# A helical minibinder on the surface of RelE

The binder covered a patch of strands and loops on RelE, the toxin of a bacterial addiction module. This surface mixed lysines and arginines with prolines, aromatic rings, a few acidic side chains and exposed backbone.

Target sequence: MIDMDFKIVYYKDNSGELPVEEFLIRLRRTNNPLAGQAFKGIEKLRNRAYHREPLSKYLEPGLWELRIQAGNNILRVIYTFVKGQVIILLHVFAKKQQKTPVGELEIARKRLRELKEREKL

Starting design, 75 residues: DFDEELKELSYEELADLFEFFVDDVEELEENFKKYLKENKKPSKEDVKEFKNGFISLFDVLKRIRKQMIKVKKAQ

A model of the two together, with the target as the first chain:
């Protein structure tokens, strides 16, 4: 019944670490409700119906942002689409303000560039 | 459901949410201007994604405004 066409993959750095997944696992200990909402939001991304506002925000070519909120807590996950209907979760951060901080966006841009170098496609 | 969530909000809360998404429109506009400045030959796919982003945001704003009108009429 649910159209779950996309596969969710966590960004893995060159050393084999999974910073987005590690952040979310740590968040489960410190803010379990927010972590629960994060995993629910990430699961929704498997369905293309959620690749738009209000859940998803287009930032710039190659970068989208998933919005996660539980009460006053705001979490953002920057993600990208790659071939074969795959979404890679590039970066996660806690956001207290509306605009995506330049430093957080630059981390996502760097990770996207690294992925493109690996894929050559 | 987003529309159902809106029904639970006061007029002031709806106005705050409206401003929240207006700020998102301004950010997307800023990003689009930067994209055009940095890309002398913009791709059709990139422009389409920016367009879809704006359309999606305006849809959200219209739904919030619709609920604000309903709440004001009930006063």
């Amino acid at each position: 019944m649910i159209d779950m066409d996309f596969k969710i993959v966590y960004y893995k750095d060159n050393s084999g670490e999974l910073p987005v997944e590690e952040f979310l696992i740590r968040l489960r200990r410190t803010n379990n409700p927010l972590a629960g909402q994060a995993f629910k939001g990430i699961e929704k991304l498997r369905n293309r119906a959620y690749h738009r506002e209000p859940l998803s925000k287009y930032l710039e070519p190659g970068l989208w942002e998933l919005r996660i909120q539980a009460g006053n807590n705001i979490l953002r996950v920057i993600y990208t689409f790659v071939k074969g209907q795959v979404i890679i979760l590039l970066h996660v951060f806690a956001k207290k303000q509306q605009k995506t901080p330049v430093g957080e966006l630059e981390i996502a841009r760097k990770r996207l560039r690294e992925l493109k170098e690996r894929e050559k496609l | 459901d987003f529309d159902e969530e809106l029904k639970e909000l006061s007029y002031e809360e709806l106005a705050d949410l409206f401003e929240f998404f207006v700020d998102d429109v301004e950010e997307l506009e800023e990003n689009f201007k930067k994209y055009l400045k940095e890309n002398k030959k913009p791709s059709k796919e990139d422009v389409k994604e920016f367009k879809n982003g704006f359309i999606s945001l305006f849809d959200v704003l219209k739904r919030i405004r619709k609920q604000m009108i309903k709440v004001k009429k009930a006063q």

The binder's second helix ran past target Lys57, Tyr58 and Arg67 and the loop from Gln98 to Thr100. Its third helix reached from target Pro61 to Glu53 and Pro54. All structures and effects were computed by comparing predicted interfaces, and none was measured. Each mutant was made from the running best and judged against it.

## Along the second helix and across to the third

The first mutant, Phe21Tyr with Asn31Lys, was predicted to weaken binding greatly. Binder Phe21 had rested on target Pro54, and binder Asn31 had hydrogen-bonded to the backbone of target Leu59. The mutant could not be placed reliably. An added hydroxyl can be costly to bury, and lysine is a poor substitute for a short amide, so either edit could have been responsible.

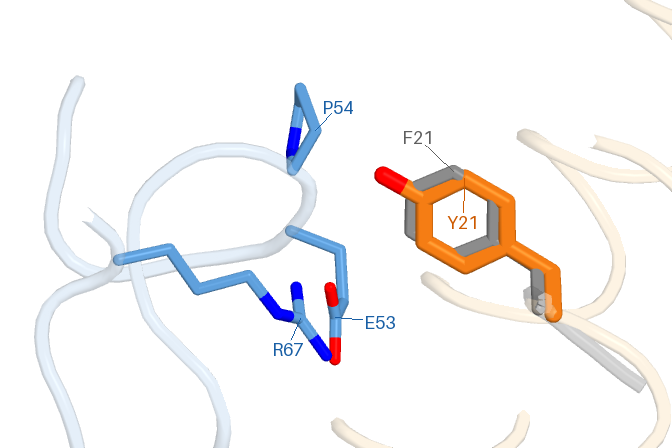
Phe21Tyr laid onto the earlier pose near target Glu53, Pro54 and Arg67, with the old side chain gray, the new one orange and target residues blue. In every panel, a dashed line is a polar contact in that particular model; the description keeps to bonds found in a majority of the models.

With Glu27Leu and Leu57His, predicted affinity fell steeply. Binder Glu27 had formed a salt bridge with target Lys57, touched Lys99 and hydrogen-bonded to the Thr100 backbone. Leucine could supply neither polar bond, while histidine altered a third-helix contact with target Glu53. No dependable binding mode emerged, and the starting design remained the running best.

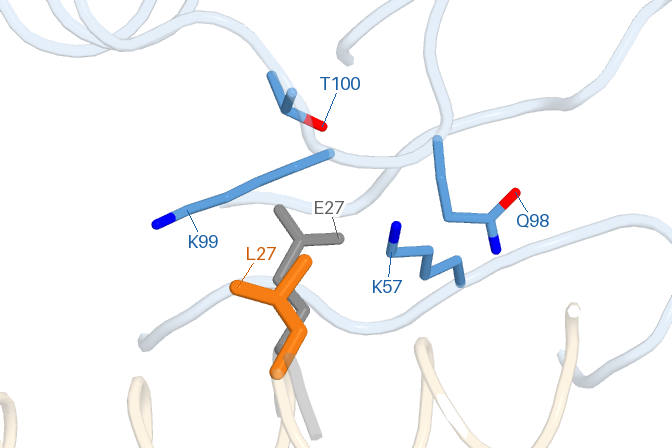
Glu27Leu superimposed on the earlier pose, beside target Lys57, Gln98, Lys99 and Thr100.

Glu49Gln and Ser56Gly, both in the third helix, were predicted to strengthen binding. Binder Gln49 kept the glutamate's contact with target Tyr58 but not with Trp64. Binder Ser56 had hydrogen-bonded to the backbone of target Glu53, a residue the glycine only grazed.

The gains lay on the second helix, where binder Phe20 met target Ile74 and binder Phe21 met target Arg67. Binder Asp24 gained a salt bridge to target Lys95 and no longer sat close to the like-charged Glu53. The two edits may have let the helices settle differently, and both were carried forward.

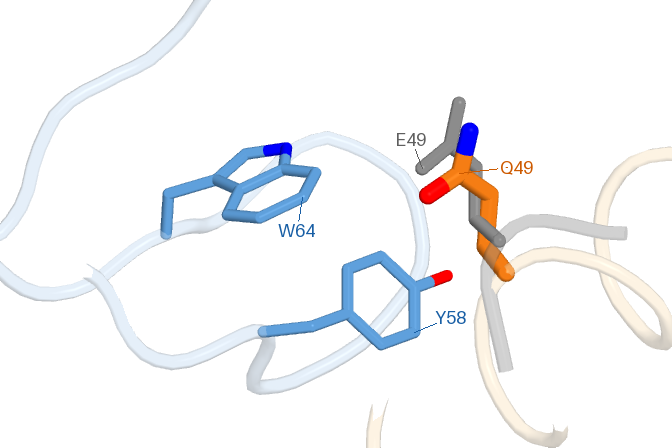
Glu49Gln beside target Tyr58 and Trp64.

## The strand at target Lys57 and the neighboring loops

Against this new running best, Phe21Met with Leu28Lys was predicted to destabilize the complex severely. Binder Phe21 had lain against target Pro54 and Arg67, and binder Leu28 against target Tyr58. The mutant's position was uncertain, perhaps because it lost a flat ring while bringing a positive charge toward a basic surface.

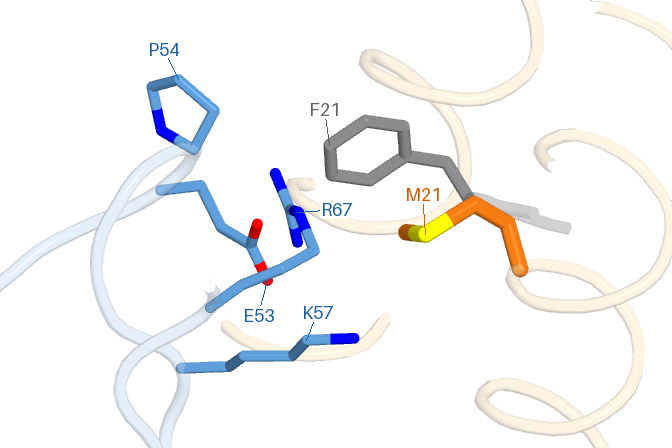
Phe21Met among target Glu53, Pro54, Lys57 and Arg67.

Glu26Tyr with Glu27Trp was predicted to impair binding heavily. Binder Glu26 had no lasting partner, whereas Glu27 had paired with target Lys57 and by now hydrogen-bonded to both the backbone and side chain of Thr100. The aromatic pair gave no trustworthy arrangement, plausibly because tryptophan could not reproduce that network.

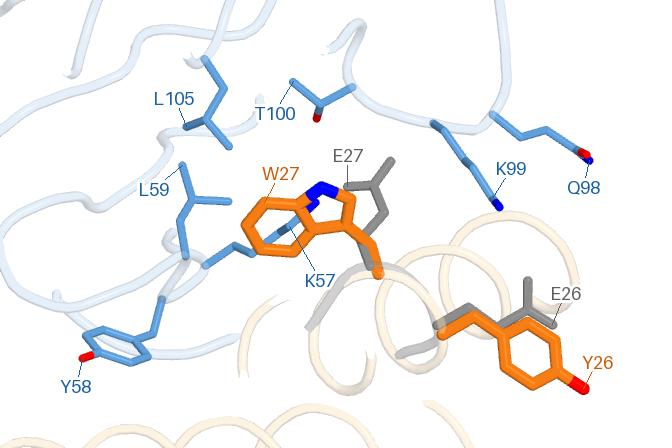
Glu27Trp and Glu26Tyr overlaid on the earlier pose, near target Lys57, Tyr58, Lys99 and Thr100.

Predicted affinity fell sharply with Glu30Trp and Val60Trp. Binder Glu30 had formed a salt bridge with target Lys99, but Trp30 found no steady partner. Binder Trp60 kept the valine's contact with target Pro54 and added Glu53, while binder Glu27 lost a hydrogen bond to target Thr100. The extra bulk apparently did not repay the lost polar bonds.

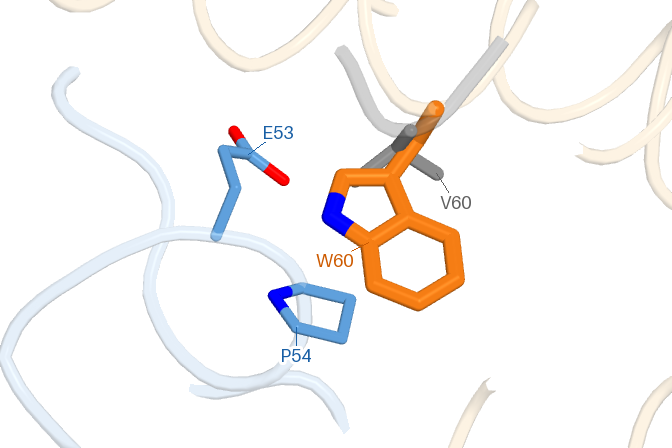
Val60Trp next to target Glu53 and Pro54.

The mutant carrying Phe21Leu and Glu27Asp was predicted to weaken binding drastically, and its orientation was unresolved. Leucine removed the ring beside target Pro54 and Arg67. Aspartate kept the charge but, being one carbon shorter, may have failed to reach both target Lys57 and Thr100.

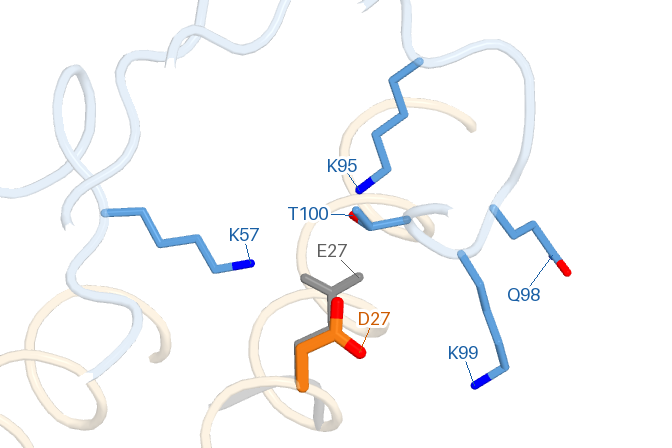
Glu27Asp with target Lys57, Lys95, Gln98, Lys99 and Thr100.

## The face around target Glu53 and Tyr58

Lys48Glu and Leu57Arg were predicted to destabilize the complex greatly. Binder Lys48 had made no persistent contact, while Leu57 had leaned on target Glu53. Although arginine can pair with glutamate, no credible complex appeared, possibly because target Lys57 and Arg67 were also nearby.

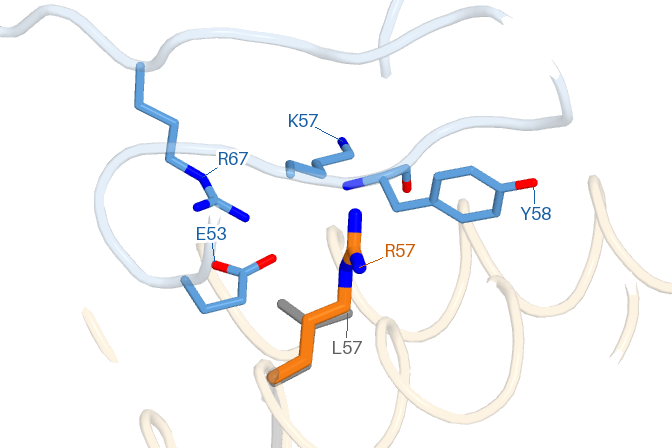
Leu57Arg laid onto the earlier pose, with target Glu53, Lys57, Tyr58 and Arg67.

Leu28His with Gln49Leu brought a large fall in predicted affinity. Both original side chains had touched target Tyr58, from different helices. The edits exchanged the polar and nonpolar character of these neighbors, which may have spoiled the fit around the ring, but the prediction was too uncertain to show new contacts.

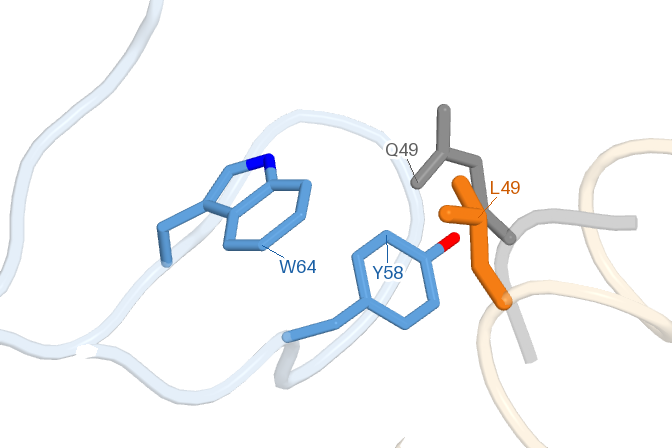
Gln49Leu near target Tyr58 and Trp64.

Together, Gln49Arg and Gly56Lys were predicted to impair binding severely. Binder Gln49 had contacted target Tyr58, and binder Gly56 had only brushed target Glu53. With two long cations in their place, the binder had no clear position. Crowding or repulsion from the largely basic site could account for this.

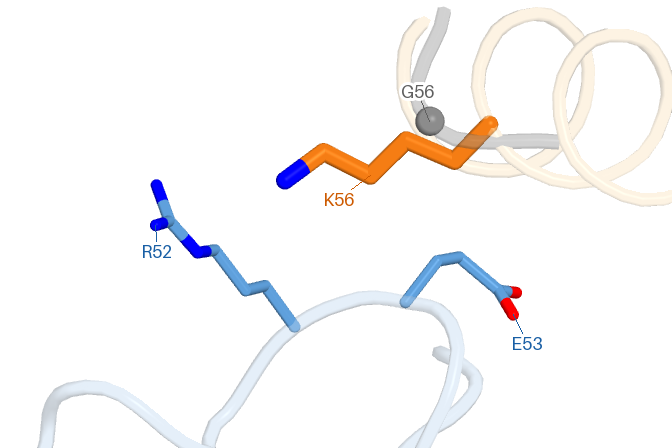
Gly56Lys beside target Arg52 and Glu53.

## Around target Pro61 and Pro54

For Tyr35Gln with Asp46Gln, predicted affinity fell far below that of the running best. Binder Tyr35 and Asp46 had met target Pro61 from the second and third helices, and the mutant had no well-defined fit. Aromatic rings stack well on proline, so losing the tyrosine was one plausible cause.

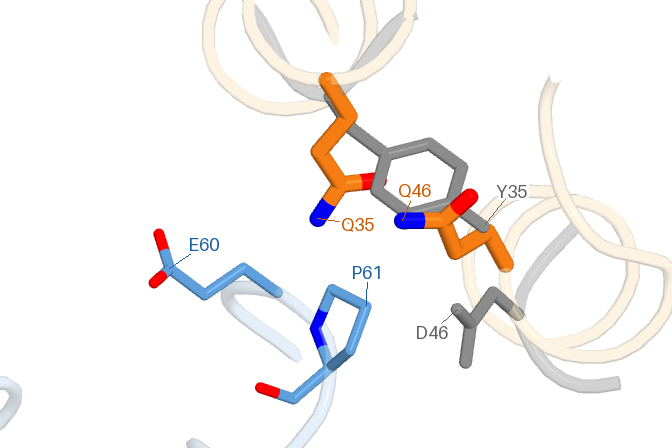
Asp46Gln and Tyr35Gln superimposed on the earlier pose, by target Glu60 and Pro61.

Gln49Glu with Phe50Tyr was predicted to weaken binding greatly, leaving the placement in doubt. Binder Phe50 had nestled against target Tyr58, Glu60 and Pro61, where a hydroxyl may not have fitted. The starting design had accommodated Glu49 beside target Tyr58, which cast suspicion on the tyrosine without isolating it.

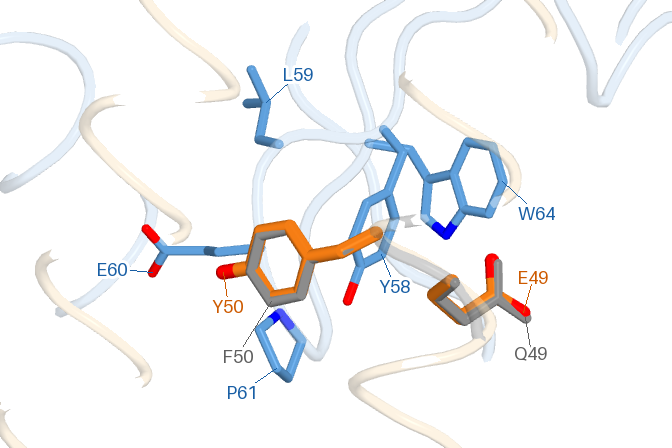
Phe50Tyr and Gln49Glu overlaid on the earlier pose, near target Tyr58, Glu60, Pro61 and Trp64.

Combining Phe2Glu with Leu57Tyr was predicted to destabilize the complex profoundly. Phe2, in the binder's first helix, had covered target Pro54, and binder Leu57 had adjoined target Glu53. No convincing binding mode remained. The edits traded a ring for a charge near an acidic residue and added bulk beside the same loop, and either could have hurt.

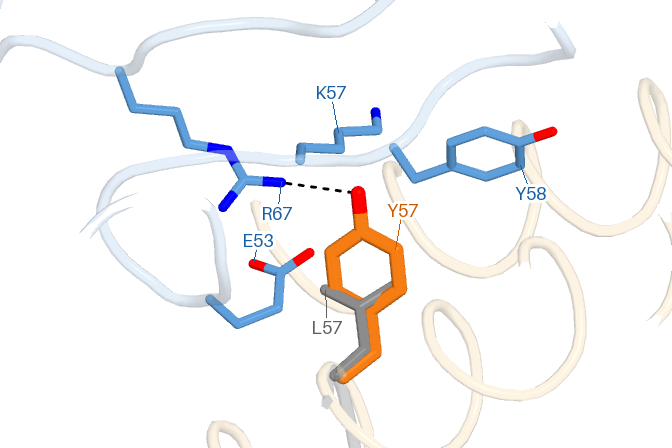
Leu57Tyr among target Glu53, Lys57, Tyr58 and Arg67.

Asn31Phe and Tyr35Phe were predicted to impair binding sharply, with no settled geometry. A ring remained available for target Pro61 at binder position 35, but phenylalanine at position 31 could not replace the asparagine's hydrogen bond to the target Leu59 backbone. That loss was a reasonable, though unproven, explanation.

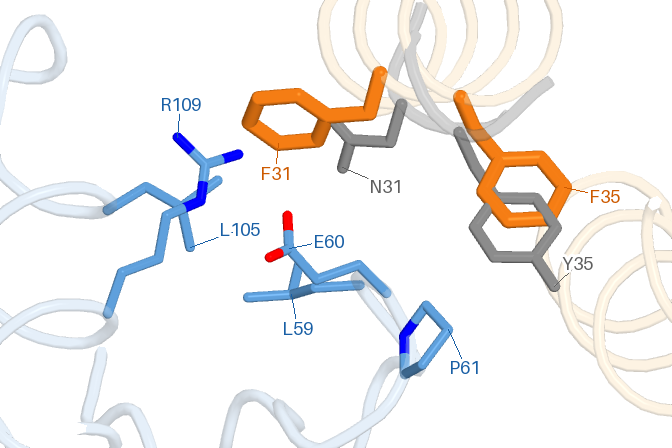
Asn31Phe and Tyr35Phe with target Leu59, Glu60, Pro61, Leu105 and Arg109.

## The second helix and the target's basic side chains

Predicted affinity fell steeply with Glu30Asp and Gln49Phe. The shorter acid may have strained the salt bridge to target Lys99, and phenylalanine put a rigid ring where a flexible amide had met target Tyr58. The mutant could not be positioned well enough to check either idea.

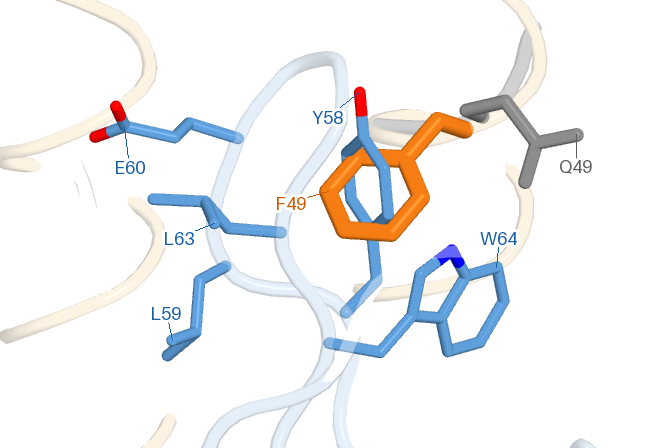
Gln49Phe laid onto the earlier pose, near target Tyr58, Leu59, Glu60, Leu63 and Trp64.

Phe20Glu with Lys34Arg was predicted to stabilize the complex. Binder Phe20 had touched target Ile74, whereas Glu20 formed a salt bridge with target Arg76. Binder Arg34, like the lysine before it, stayed near the like-charged target Arg109. Binder Phe21 lost its contact with target Pro54, and binder Glu27 fitted less closely against target Thr100 but kept its hydrogen bonds. Another acid facing a basic surface offered the simplest explanation, although neither edit was tested alone. Both were carried forward.

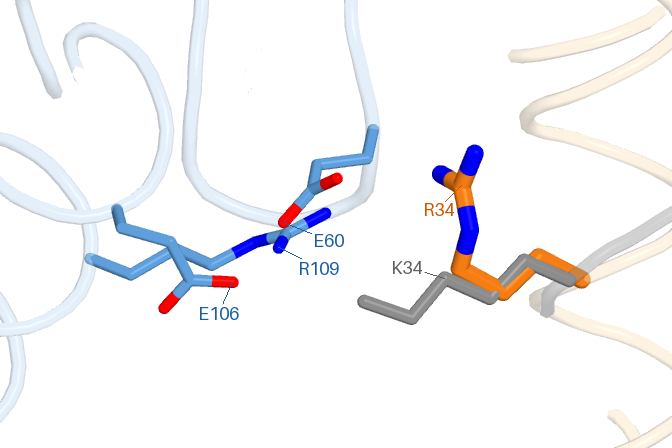
Lys34Arg near target Glu60, Glu106 and Arg109.

On that background, Phe21Leu with Val60Ala was predicted to weaken binding greatly. Binder position 21 exchanged target Arg67 for Glu53, and binder position 60 left target Pro54 and merely skimmed Glu53. New contacts joined binder Glu5 to target Tyr50, binder Leu17 to target Pro54, and binder Glu20 to target Arg67. These gains apparently could not offset the loss of a ring against arginine and a valine against proline.

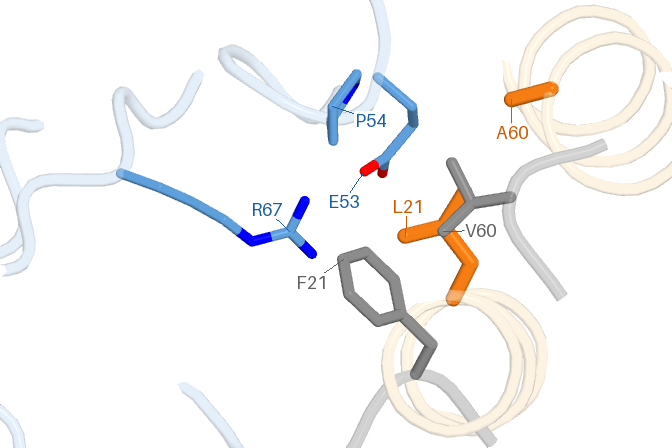
Phe21Leu and Val60Ala beside target Glu53, Pro54 and Arg67.

Phe21Met with Asn31Glu was predicted to impair binding severely and yielded no reliable structure for the complex. Methionine removed the aromatic face from target Arg67. Glutamate, unlike asparagine, cannot normally donate a hydrogen bond, which may have mattered at the backbone of target Leu59.

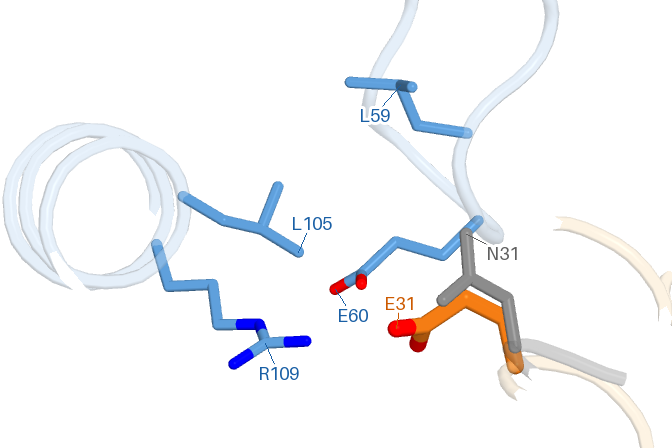
Asn31Glu with target Leu59, Glu60, Leu105 and Arg109.

## The interface as a whole

The best design carried Phe20Glu, Lys34Arg, Glu49Gln and Ser56Gly. It was predicted to bind far better than the starting design, and its interface was modelled with confidence.

Final sequence: DFDEELKELSYEELADLFEEFVDDVEELEENFKRYLKENKKPSKEDVKQFKNGFIGLFDVLKRIRKQMIKVKKAQ

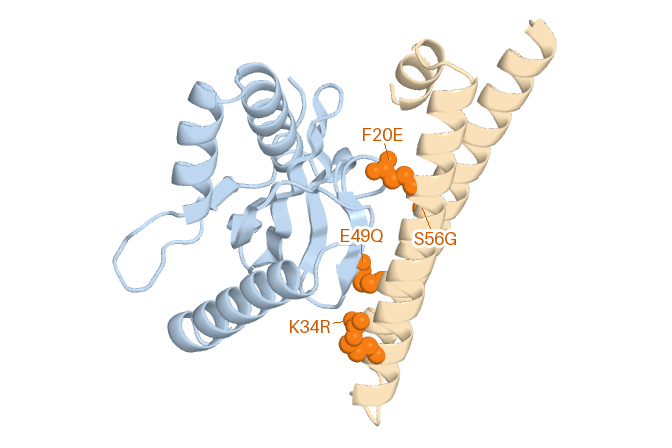
The final complex, with the target pale blue, the binder pale orange and the side chains that differ from the start as orange spheres.

The predictions favored an acidic second helix facing RelE's basic residues. Binder Glu20 paired with target Arg76, Asp24 with target Lys57 and Arg67, Glu27 with target Lys57, and Glu30 with target Lys99. Hydrogen bonds tied binder Asp23, Glu27 and Asn31 to target Gln98, Thr100 and Leu59, respectively.

Around these, the predictions favored aromatic rings at binder positions 2, 21, 35 and 50, against the target's prolines, Arg67 and Tyr58. They also favored the binder's aliphatic Leu28, Leu57 and Val60, and a neutral Gln49 combined with a small Gly56.

Because edits came in pairs, the warnings for single positions remained inferences. The predictions disfavored mutants that shortened or removed the acids at binder positions 27 and 30, replaced Phe21 or Asn31, added hydroxyls to the phenylalanines at 21 and 50, or put cations at 28, 31, 49, 56 or 57.